# Mutating a nanobody against a BON domain-containing protein

The target, from a BON domain-containing protein of Chloroflexota: MPYPKCMSNENTNTQSDYHIKIRGSLDARWQNWFDDLTITLTDDGDTILSGVIVDQAALHGVLKKISNLGLTLISVNPQS

The starting nanobody, numbered sequentially along its chain: EVQLVESGGGLVQPGGSLTLSCAASGSISSLDIMAWYRQAPGKKRELVAGISYGGLTRYADSVKGRFTISRDNAKNSVYLQMNSLRAEDTAVYYCAVESPFRGSETHWGQGTLVTVSS

Folding the sequences together gives this model.
């Protein structure tokens, strides 16, 4: 039986639509800090940043921005 | 309550340099962004540069490579080093403290005039 491996339907996929959830109700005027990701507020008072992220380096860049802004990351989910 | 005091504005020749300073009094959260905006006569107030508590910076395209924003968190202060100044940089420069969250107000300084003229 092969070992489980990281789930990837497209091992060479260089871009994916992502939903990145952060704590708190982020004002939409700050969207430009996140390279044009769309800001959507959730009913529980948190924020989803969503959009196409072209590769893993771009994803890590977004996550670093979240950290450098002092925001609390809740989850990162690719939307295939 | 936050109060902001800008300093460093003045008259300078094209190609010259100037440093703006802004000190905040009162409580500043580690989530707050400190920024410089400017407003030229007849124009809307526009972002020049912003800096987060952790040092993430953002610049208007028109000032990239010429202006540098920096922040001293221990002094609740933000600075704008302006090099290679042009006539188009003439404006009133405003210090701002902004929260990224909805329902929060931007706190503005009174402004400091920068004039770039021969």
């Amino acid at each position: 039986m092969p070992y489980p491996k990281c789930m990837s339907n497209e091992n060479t996929n260089t871009q994916s639509d992502y939903h990145i959830k952060i704590r708190g109700s982020l004002d939409a005027r700050w969207q430009n800090w996140f390279d044009d990701l769309t800001i959507t507020l959730t009913d529980d008072g948190d924020t989803i940043l969503s959009g196409v992220i072209v590769d893993q380096a771009a994803l890590h860049g977004v996550l670093k921005k979240i950290s450098n802004l002092g925001l609390t990351l809740i989850s990162v989910n690719p939307q295939s | 309550e936050v109060q902001l005091v800008e300093s460093g504005g003045g008259l300078v020749q094209p190609g010259g340099s100037l440093t703006l300073s802004c000190a905040a009094s009162g409580s500043i959260s580690s989530l707050d962004i400190m920024a410089w905006y400017r407003q030229a006569p007849g124009k809307k107030r526009e972002l020049v540069a912003g800096i987060s508590y952790g040092g993430l910076t953002r610049y208007a395209d028109s000032v990239k490579g010429r202006f540098t924003i920096s922040r001293d968190n221990a002094k609740n202060s933000v600075y704008l080093q302006m090099n290679s100044l042009r006539a188009e940089d003439t404006a009133v420069y405003y210090c701002a403290v902004e929260s990224p969250f909805r329902g929060s107000e931007t706190h503005w300084g009174q402004g400091t005039l920068v004039t770039v003229s021969s």

All structures and binding verdicts here are predictions from modelling, not measurements.

1. What does p.Leu56Val/p.Ser99Tyr/p.Phe101Gln do, when binder Leu56 touches target Trp33, Lys65 and Leu69, Ser99's backbone hydrogen-bonds to target Trp30, and Phe101 meets target Gly24 and Leu71? Predicted affinity is far lower, so the starting design remains the incumbent. The mutant cannot be placed reliably, though lost nonpolar packing is a plausible cause.

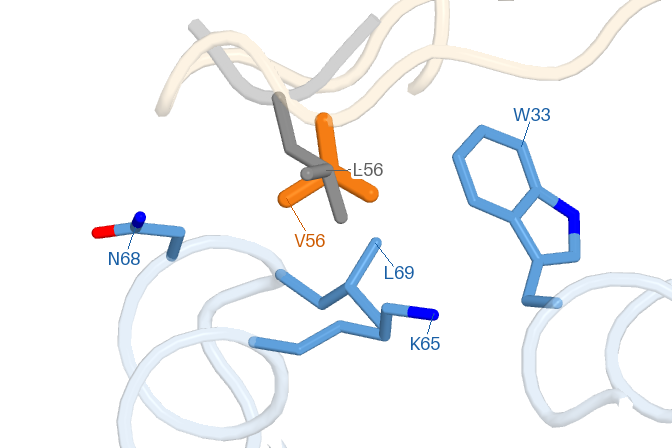
Binder p.Leu56Val (old side chain gray, new orange) with target Trp33, Lys65 and Leu69 (blue). In every panel, a dashed line is a polar contact in that particular model; the text goes by what most predictions agree on, which may be fewer bonds.

2. Binder Gly50 grazes target Trp33, while binder Ser52 and Arg102 hydrogen-bond to the target backbone at Asn68 and Ser25, respectively. How does p.Gly50Tyr/p.Ser52His/p.Arg102Gly fare? The calculation disfavors it. Its contacts are uncertain, but the new rings may crowd the interface, and glycine may loosen the CDR3 loop.

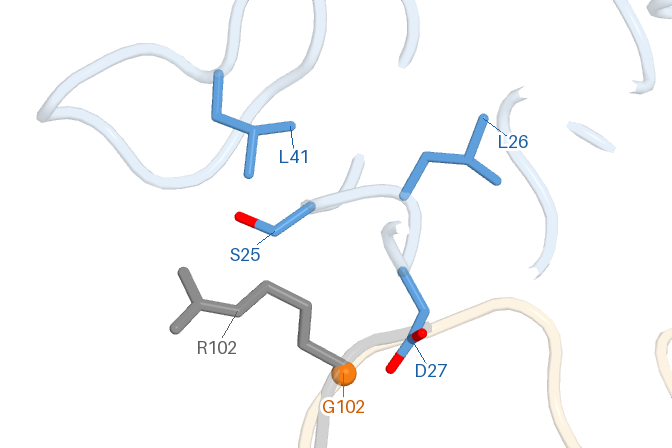
Binder p.Arg102Gly with target Ser25, Asp27 and Leu41.

3. What follows from p.Leu31Thr/p.Arg58Lys/p.Arg102Pro, where binder Leu31 touches target Gly70, Arg58 meets target Asn32 and Trp33, and Arg102 pairs with target Ser25? Predicted binding is reduced, and no dependable arrangement emerges. Proline lacks an amide hydrogen and restricts the backbone, which could upset the pairing.

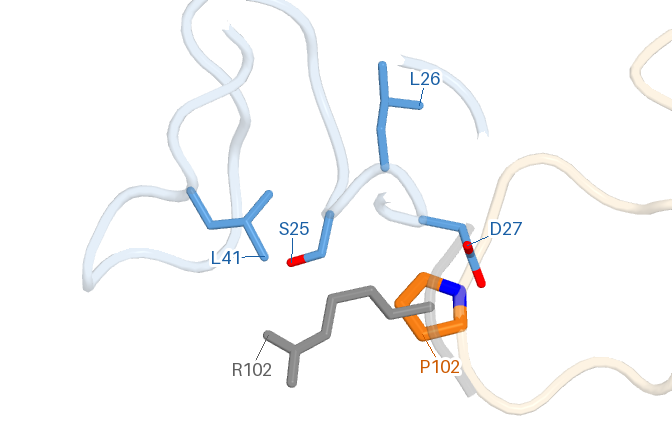
Binder p.Arg102Pro with target Ser25, Asp27 and Leu41.

4. Binder Phe101 lies against target Gly24 and Leu71, and Arg102 against target Ser25, Asp27 and Leu41. What is the effect of p.Phe101Leu/p.Arg102Pro? It is predicted to destabilize the complex greatly. The geometry is unresolved, but losing the ring while constraining its neighbor may spoil the loop's fit.

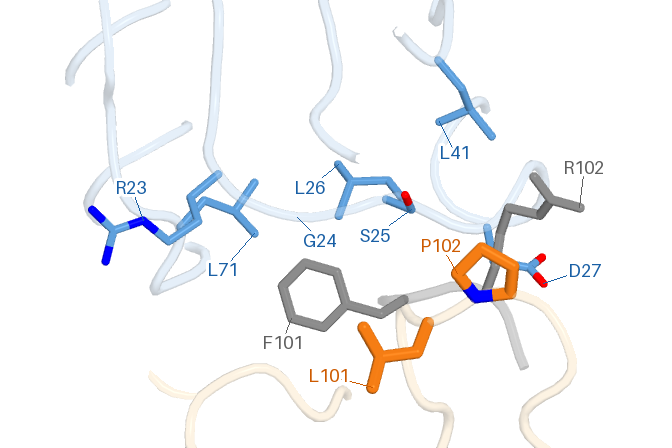
Binder p.Phe101Leu/p.Arg102Pro with target Gly24, Ser25, Asp27 and Leu71.

5. How does p.Ile33Phe/p.Arg58Gln compare, given that binder Ile33 contacts target Trp30, Trp33 and Leu69, and Arg58 hydrogen-bonds to target Asn32's backbone? Predicted affinity is lower. No trustworthy placement is found, so crowding of the tryptophans by phenylalanine is only a guess.

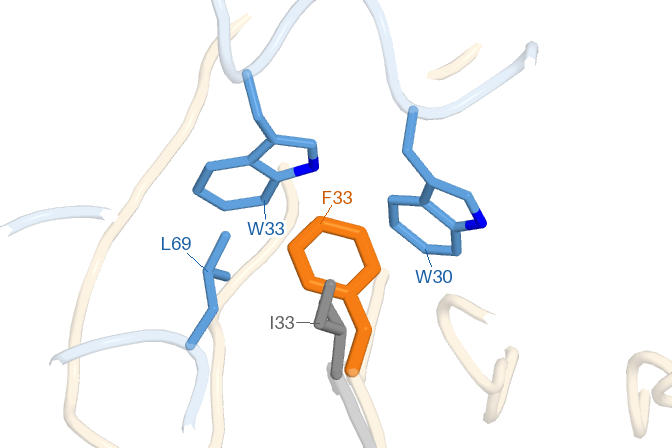
Binder p.Ile33Phe with target Trp30, Trp33 and Leu69.

6. Binder Pro100 rests on target Leu26 and Trp30, and Phe101 on target Gly24 and Leu71. What happens with p.Pro100Tyr/p.Phe101Gln? The modelled interface deteriorates sharply. The new contacts cannot be read with confidence; tyrosine may be too bulky, or glutamine too polar.

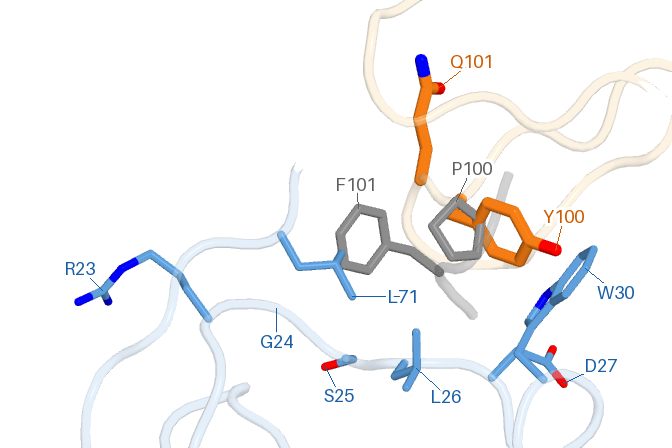
Binder p.Pro100Tyr/p.Phe101Gln, overlaid on the earlier pose, with target Gly24, Leu26, Trp30 and Leu71.

7. What about p.Pro100Leu/p.Arg102Val, replacing the proline on target Leu26 and Trp30 and the arginine on target Ser25, Asp27 and Leu41? Predicted affinity is far higher, and this mutant becomes the incumbent. Binder Leu100 keeps proline's contacts, reaches target Leu69 and Leu71, and adds a backbone hydrogen bond to target Trp30. Val102 gives up target Leu41, but backbone pairing with target Ser25 and Asp27 survives. Fuller hydrophobic packing probably helps, although neither mutation is tested alone.

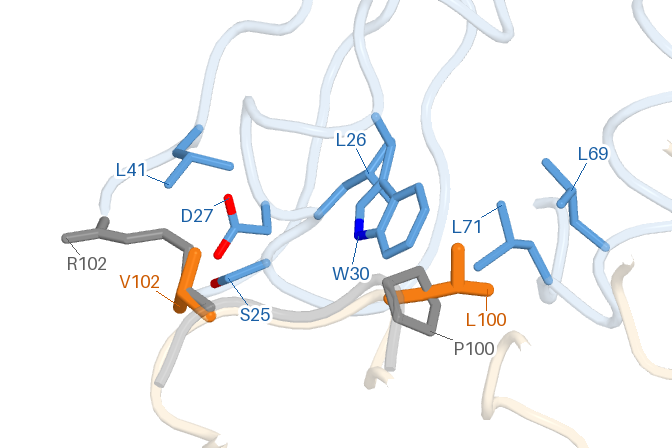
Binder p.Pro100Leu/p.Arg102Val with target Ser25, Leu26, Trp30, Leu69 and Leu71.

8. Binder Glu98 now forms a salt bridge with target Arg29, Ser99 bonds to target Trp30, and Gly50 skims target Trp33. Where does p.Gly50Ala/p.Glu98Lys/p.Ser99Thr lead? Predicted binding is reduced. Ala50 gains packing against target Trp33 and Thr99 keeps the backbone bond, but target Arg29 loses both the salt bridge and a hydrogen bond with binder Thr106. Charge reversal beside that arginine is the likely cost.

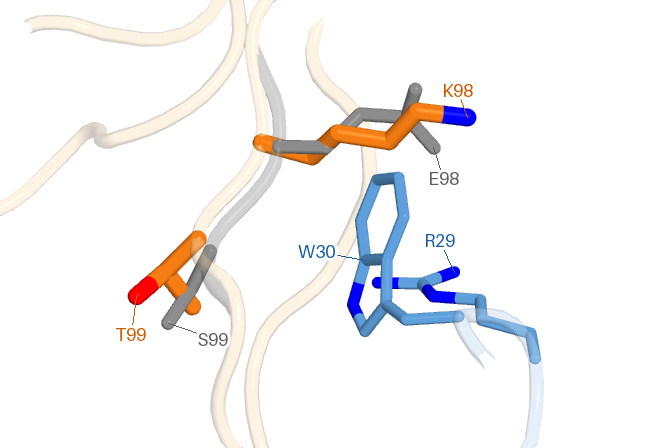
Binder p.Glu98Lys/p.Ser99Thr with target Arg29 and Trp30.

9. With binder Ile33 against target Trp30 and Trp33, and Phe101 against target Gly24, Ser25 and Leu71, how does p.Ile33Trp/p.Phe101His perform? It is strongly disfavored by the calculation and has no reliable docked position. Tryptophan may overfill its space, while histidine offers a smaller, more polar ring than phenylalanine.

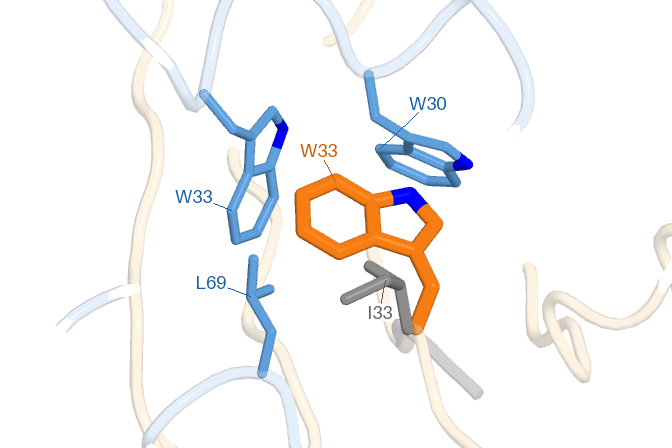
Binder p.Ile33Trp, overlaid on the earlier pose, with target Trp30, Trp33 and Leu69.

10. Binder Ser30 only brushes target Leu69, and Gly54 shares a backbone hydrogen bond with target Asn68. What does p.Ser30Arg/p.Gly54Arg bring? The modelled interface improves, and both mutations are kept. Binder Arg54 lies along target Asn68 and hydrogen-bonds to target Ser67's backbone, while binder Arg30 stays peripheral. This suggests a contribution from Arg54 without isolating it.

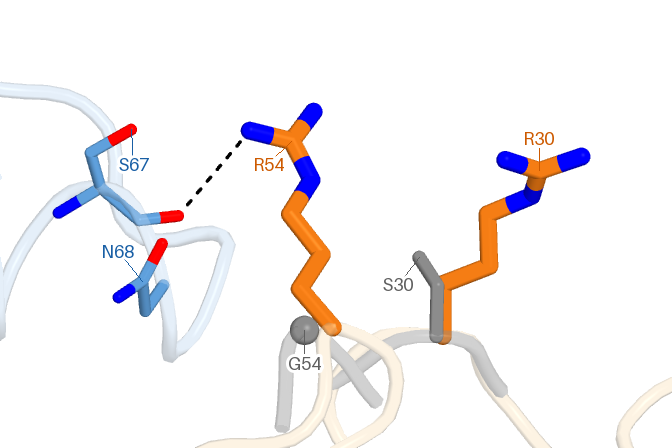
Binder p.Ser30Arg/p.Gly54Arg with target Ser67 and Asn68.

11. What results from p.Phe101Tyr/p.Val102Asn, when binder Phe101 covers target Gly24, Ser25 and Leu71, and Val102 touches target Ser25 and Asp27? Predicted affinity is much lower. Tyr101 gains a hydrogen bond to target Arg23's backbone but leaves target Ser25, while Asn102 retains valine's contacts. Taking these polar groups out of water may cost more than the new bond repays.

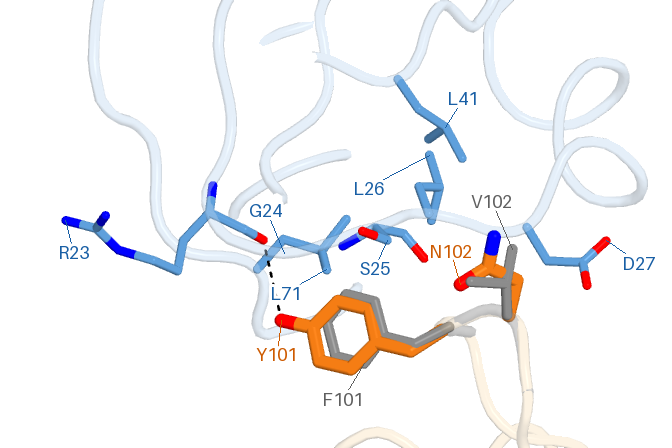
Binder p.Phe101Tyr/p.Val102Asn with target Arg23, Gly24, Ser25 and Asp27.

12. Target Trp33 is touched lightly by binder Ile51 and more fully by binder Arg58. How does p.Ile51Gln/p.Arg58Phe turn out? It is predicted to destabilize the complex. Phe58 meets target Trp33 and Leu69, but Gln51 makes no lasting contact and binder Leu56 loses target Trp33. The new ring may displace that leucine.

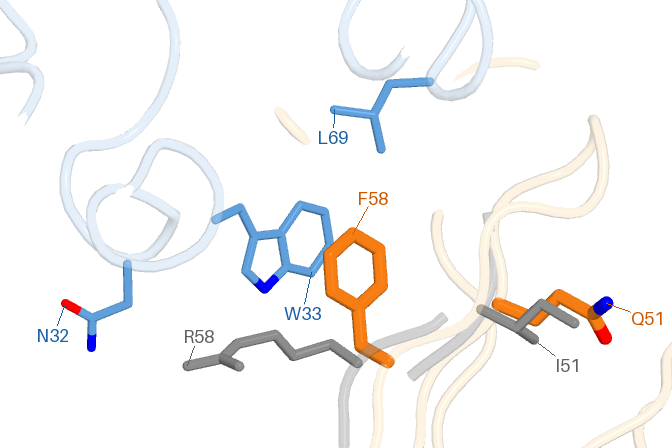
Binder p.Ile51Gln/p.Arg58Phe with target Asn32, Trp33 and Leu69.

13. Binder Leu100 spans target Leu26, Trp30, Leu69 and Leu71, the last shared with binder Phe101. What does p.Leu100Val/p.Phe101Asn change? Predicted binding is greatly reduced. Val100 no longer reaches target Leu69 or Leu71, and Asn101 merely skims target Gly24 through Asp27. Both side chains seem too small to cover the patch.

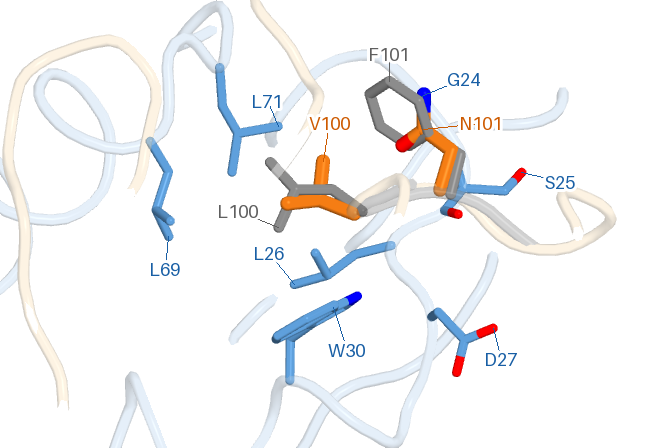
Binder p.Leu100Val/p.Phe101Asn with target Gly24, Leu26, Trp30, Leu69 and Leu71.

14. How does p.Ile33Met/p.Ser52Met fare, where binder Ile33 touches target Trp30 and Trp33, and Ser52 bonds to target Asn68 beside Leu69? The modelled interface deteriorates. Met33 loses target Trp33, Met52 keeps target Leu69 but loses the hydrogen bond, and binder Leu100 slips off target Leu26. The methionines apparently replace neither isoleucine's shape nor serine's hydroxyl.

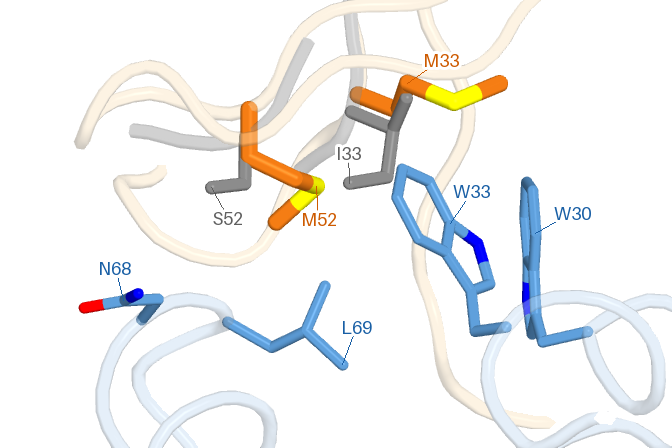
Binder p.Ile33Met/p.Ser52Met with target Trp30, Trp33, Asn68 and Leu69.

15. Binder Ile33 sits against the same target tryptophans, and Val102 pairs with target Ser25's backbone. What comes of p.Ile33Phe/p.Val102Pro? The calculation heavily disfavors it. As with the earlier Pro102 mutants, the binding geometry is uncertain, consistent with disturbed backbone pairing, though Phe33 may contribute.

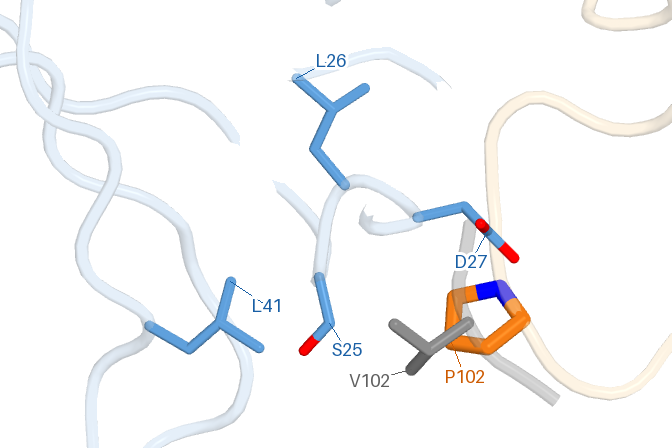
Binder p.Val102Pro with target Ser25, Leu26 and Asp27.

16. What if p.Leu100Pro/p.Val102Arg restores the starting residues, removing leucine from the target's hydrophobic patch and valine from target Ser25 and Asp27? Predicted affinity is far lower. Arg102 adds target Leu26 and Leu41, but Pro100 loses target Leu69 and Leu71. The backbone bonds persist, which points to side-chain fit as the difference.

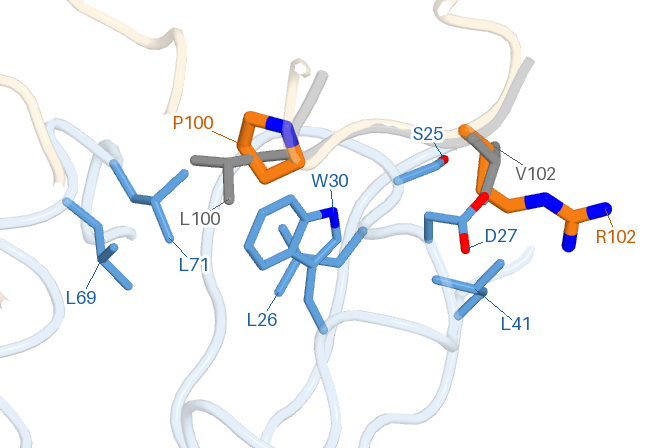
Binder p.Leu100Pro/p.Val102Arg with target Leu26, Leu41, Leu69 and Leu71.

17. Binder Leu31 contacts target Gly70, and Phe101 target Gly24, Ser25 and Leu71. How does p.Leu31Gln/p.Phe101Leu compare? It is predicted to destabilize the complex severely. Gln31 hydrogen-bonds to target Gly70's backbone, but Leu101 retains only target Gly24, and binder Arg54 loses its bond to target Ser67. Leucine probably cannot match the ring's broad face.

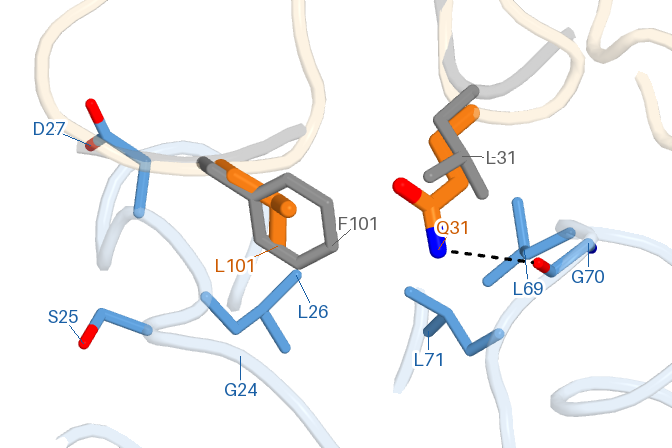
Binder p.Leu31Gln/p.Phe101Leu with target Gly24, Ser25, Gly70 and Leu71.

18. What does p.Ile33Phe/p.Leu100Val do, with binder Ile33 on target Trp30 and Trp33 and Leu100 extending to target Leu69 and Leu71? The modelled interface deteriorates greatly. Phe33 keeps both tryptophans, but Val100 again misses both leucines. Extra bulk nearby does not appear to make up for the shorter reach.

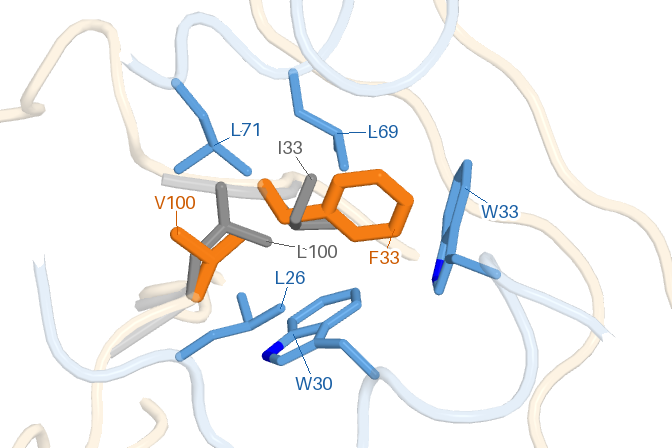
Binder p.Ile33Phe/p.Leu100Val with target Trp30, Trp33, Leu69 and Leu71.

19. Binder Leu31 touches target Gly70, Arg58 touches target Trp33, and binder Ser104 has no consistent partner. What follows from p.Leu31Thr/p.Arg58Lys/p.Ser104Glu? Predicted binding is improved, giving a new incumbent. Thr31 keeps target Gly70, Lys58 adds target Asn32, Glu104 stays unengaged, and binder Leu100 loses its hydrogen bond to target Trp30. These contacts do not clearly explain the gain. Mutant 3 shared the first two mutations, casting suspicion on its proline, although the backgrounds differ.

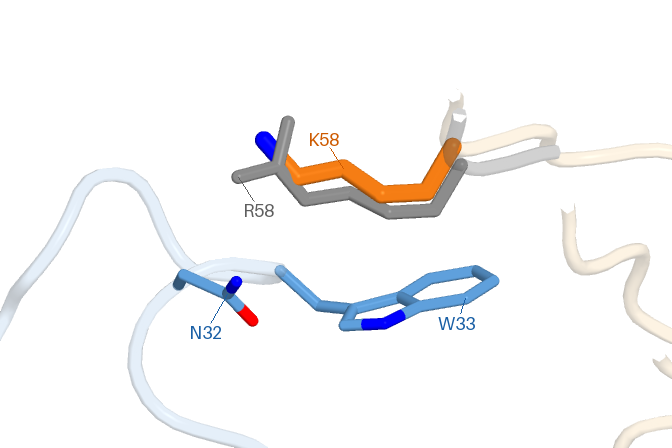
Binder p.Arg58Lys with target Asn32 and Trp33.

The best design is mutant 19, with far higher predicted affinity than the start. It carries p.Ser30Arg/p.Leu31Thr/p.Gly54Arg/p.Arg58Lys/p.Pro100Leu/p.Arg102Val/p.Ser104Glu.

Its sequence: EVQLVESGGGLVQPGGSLTLSCAASGSISRTDIMAWYRQAPGKKRELVAGISYRGLTKYADSVKGRFTISRDNAKNSVYLQMNSLRAEDTAVYYCAVESLFVGEETHWGQGTLVTVSS

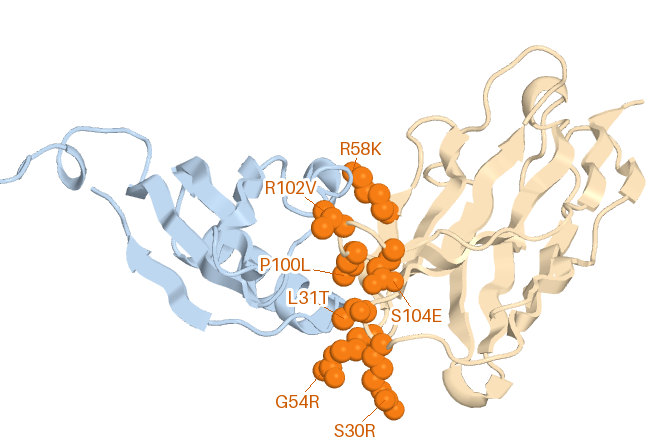
The whole complex, with the target pale blue, the binder pale orange and the mutated side chains as orange spheres.

Against this target, the predictions favor a CDR3 that pairs its backbone with target Ser25 and Asp27 while covering the neighboring hydrophobic patch. That means leucine at binder position 100 to reach target Leu69 and Leu71, phenylalanine at 101, and a residue such as valine at 102 that preserves the pairing. Binder Glu98 supplies a negative charge for target Arg29. Around this core, binder Ile33, Leu56 and Lys58 surround target Trp33, while the binder's small, polar Ser52 and long Arg54 engage target Asn68.

The calculations disfavor mutants with proline at binder position 102, valine or proline at 100, lysine at 98, or larger residues at 33 and 52. Every mutant replacing Phe101 has much lower predicted affinity, even when it gains a hydrogen bond. Because the mutations always come in groups, these preferences for single positions remain inferences.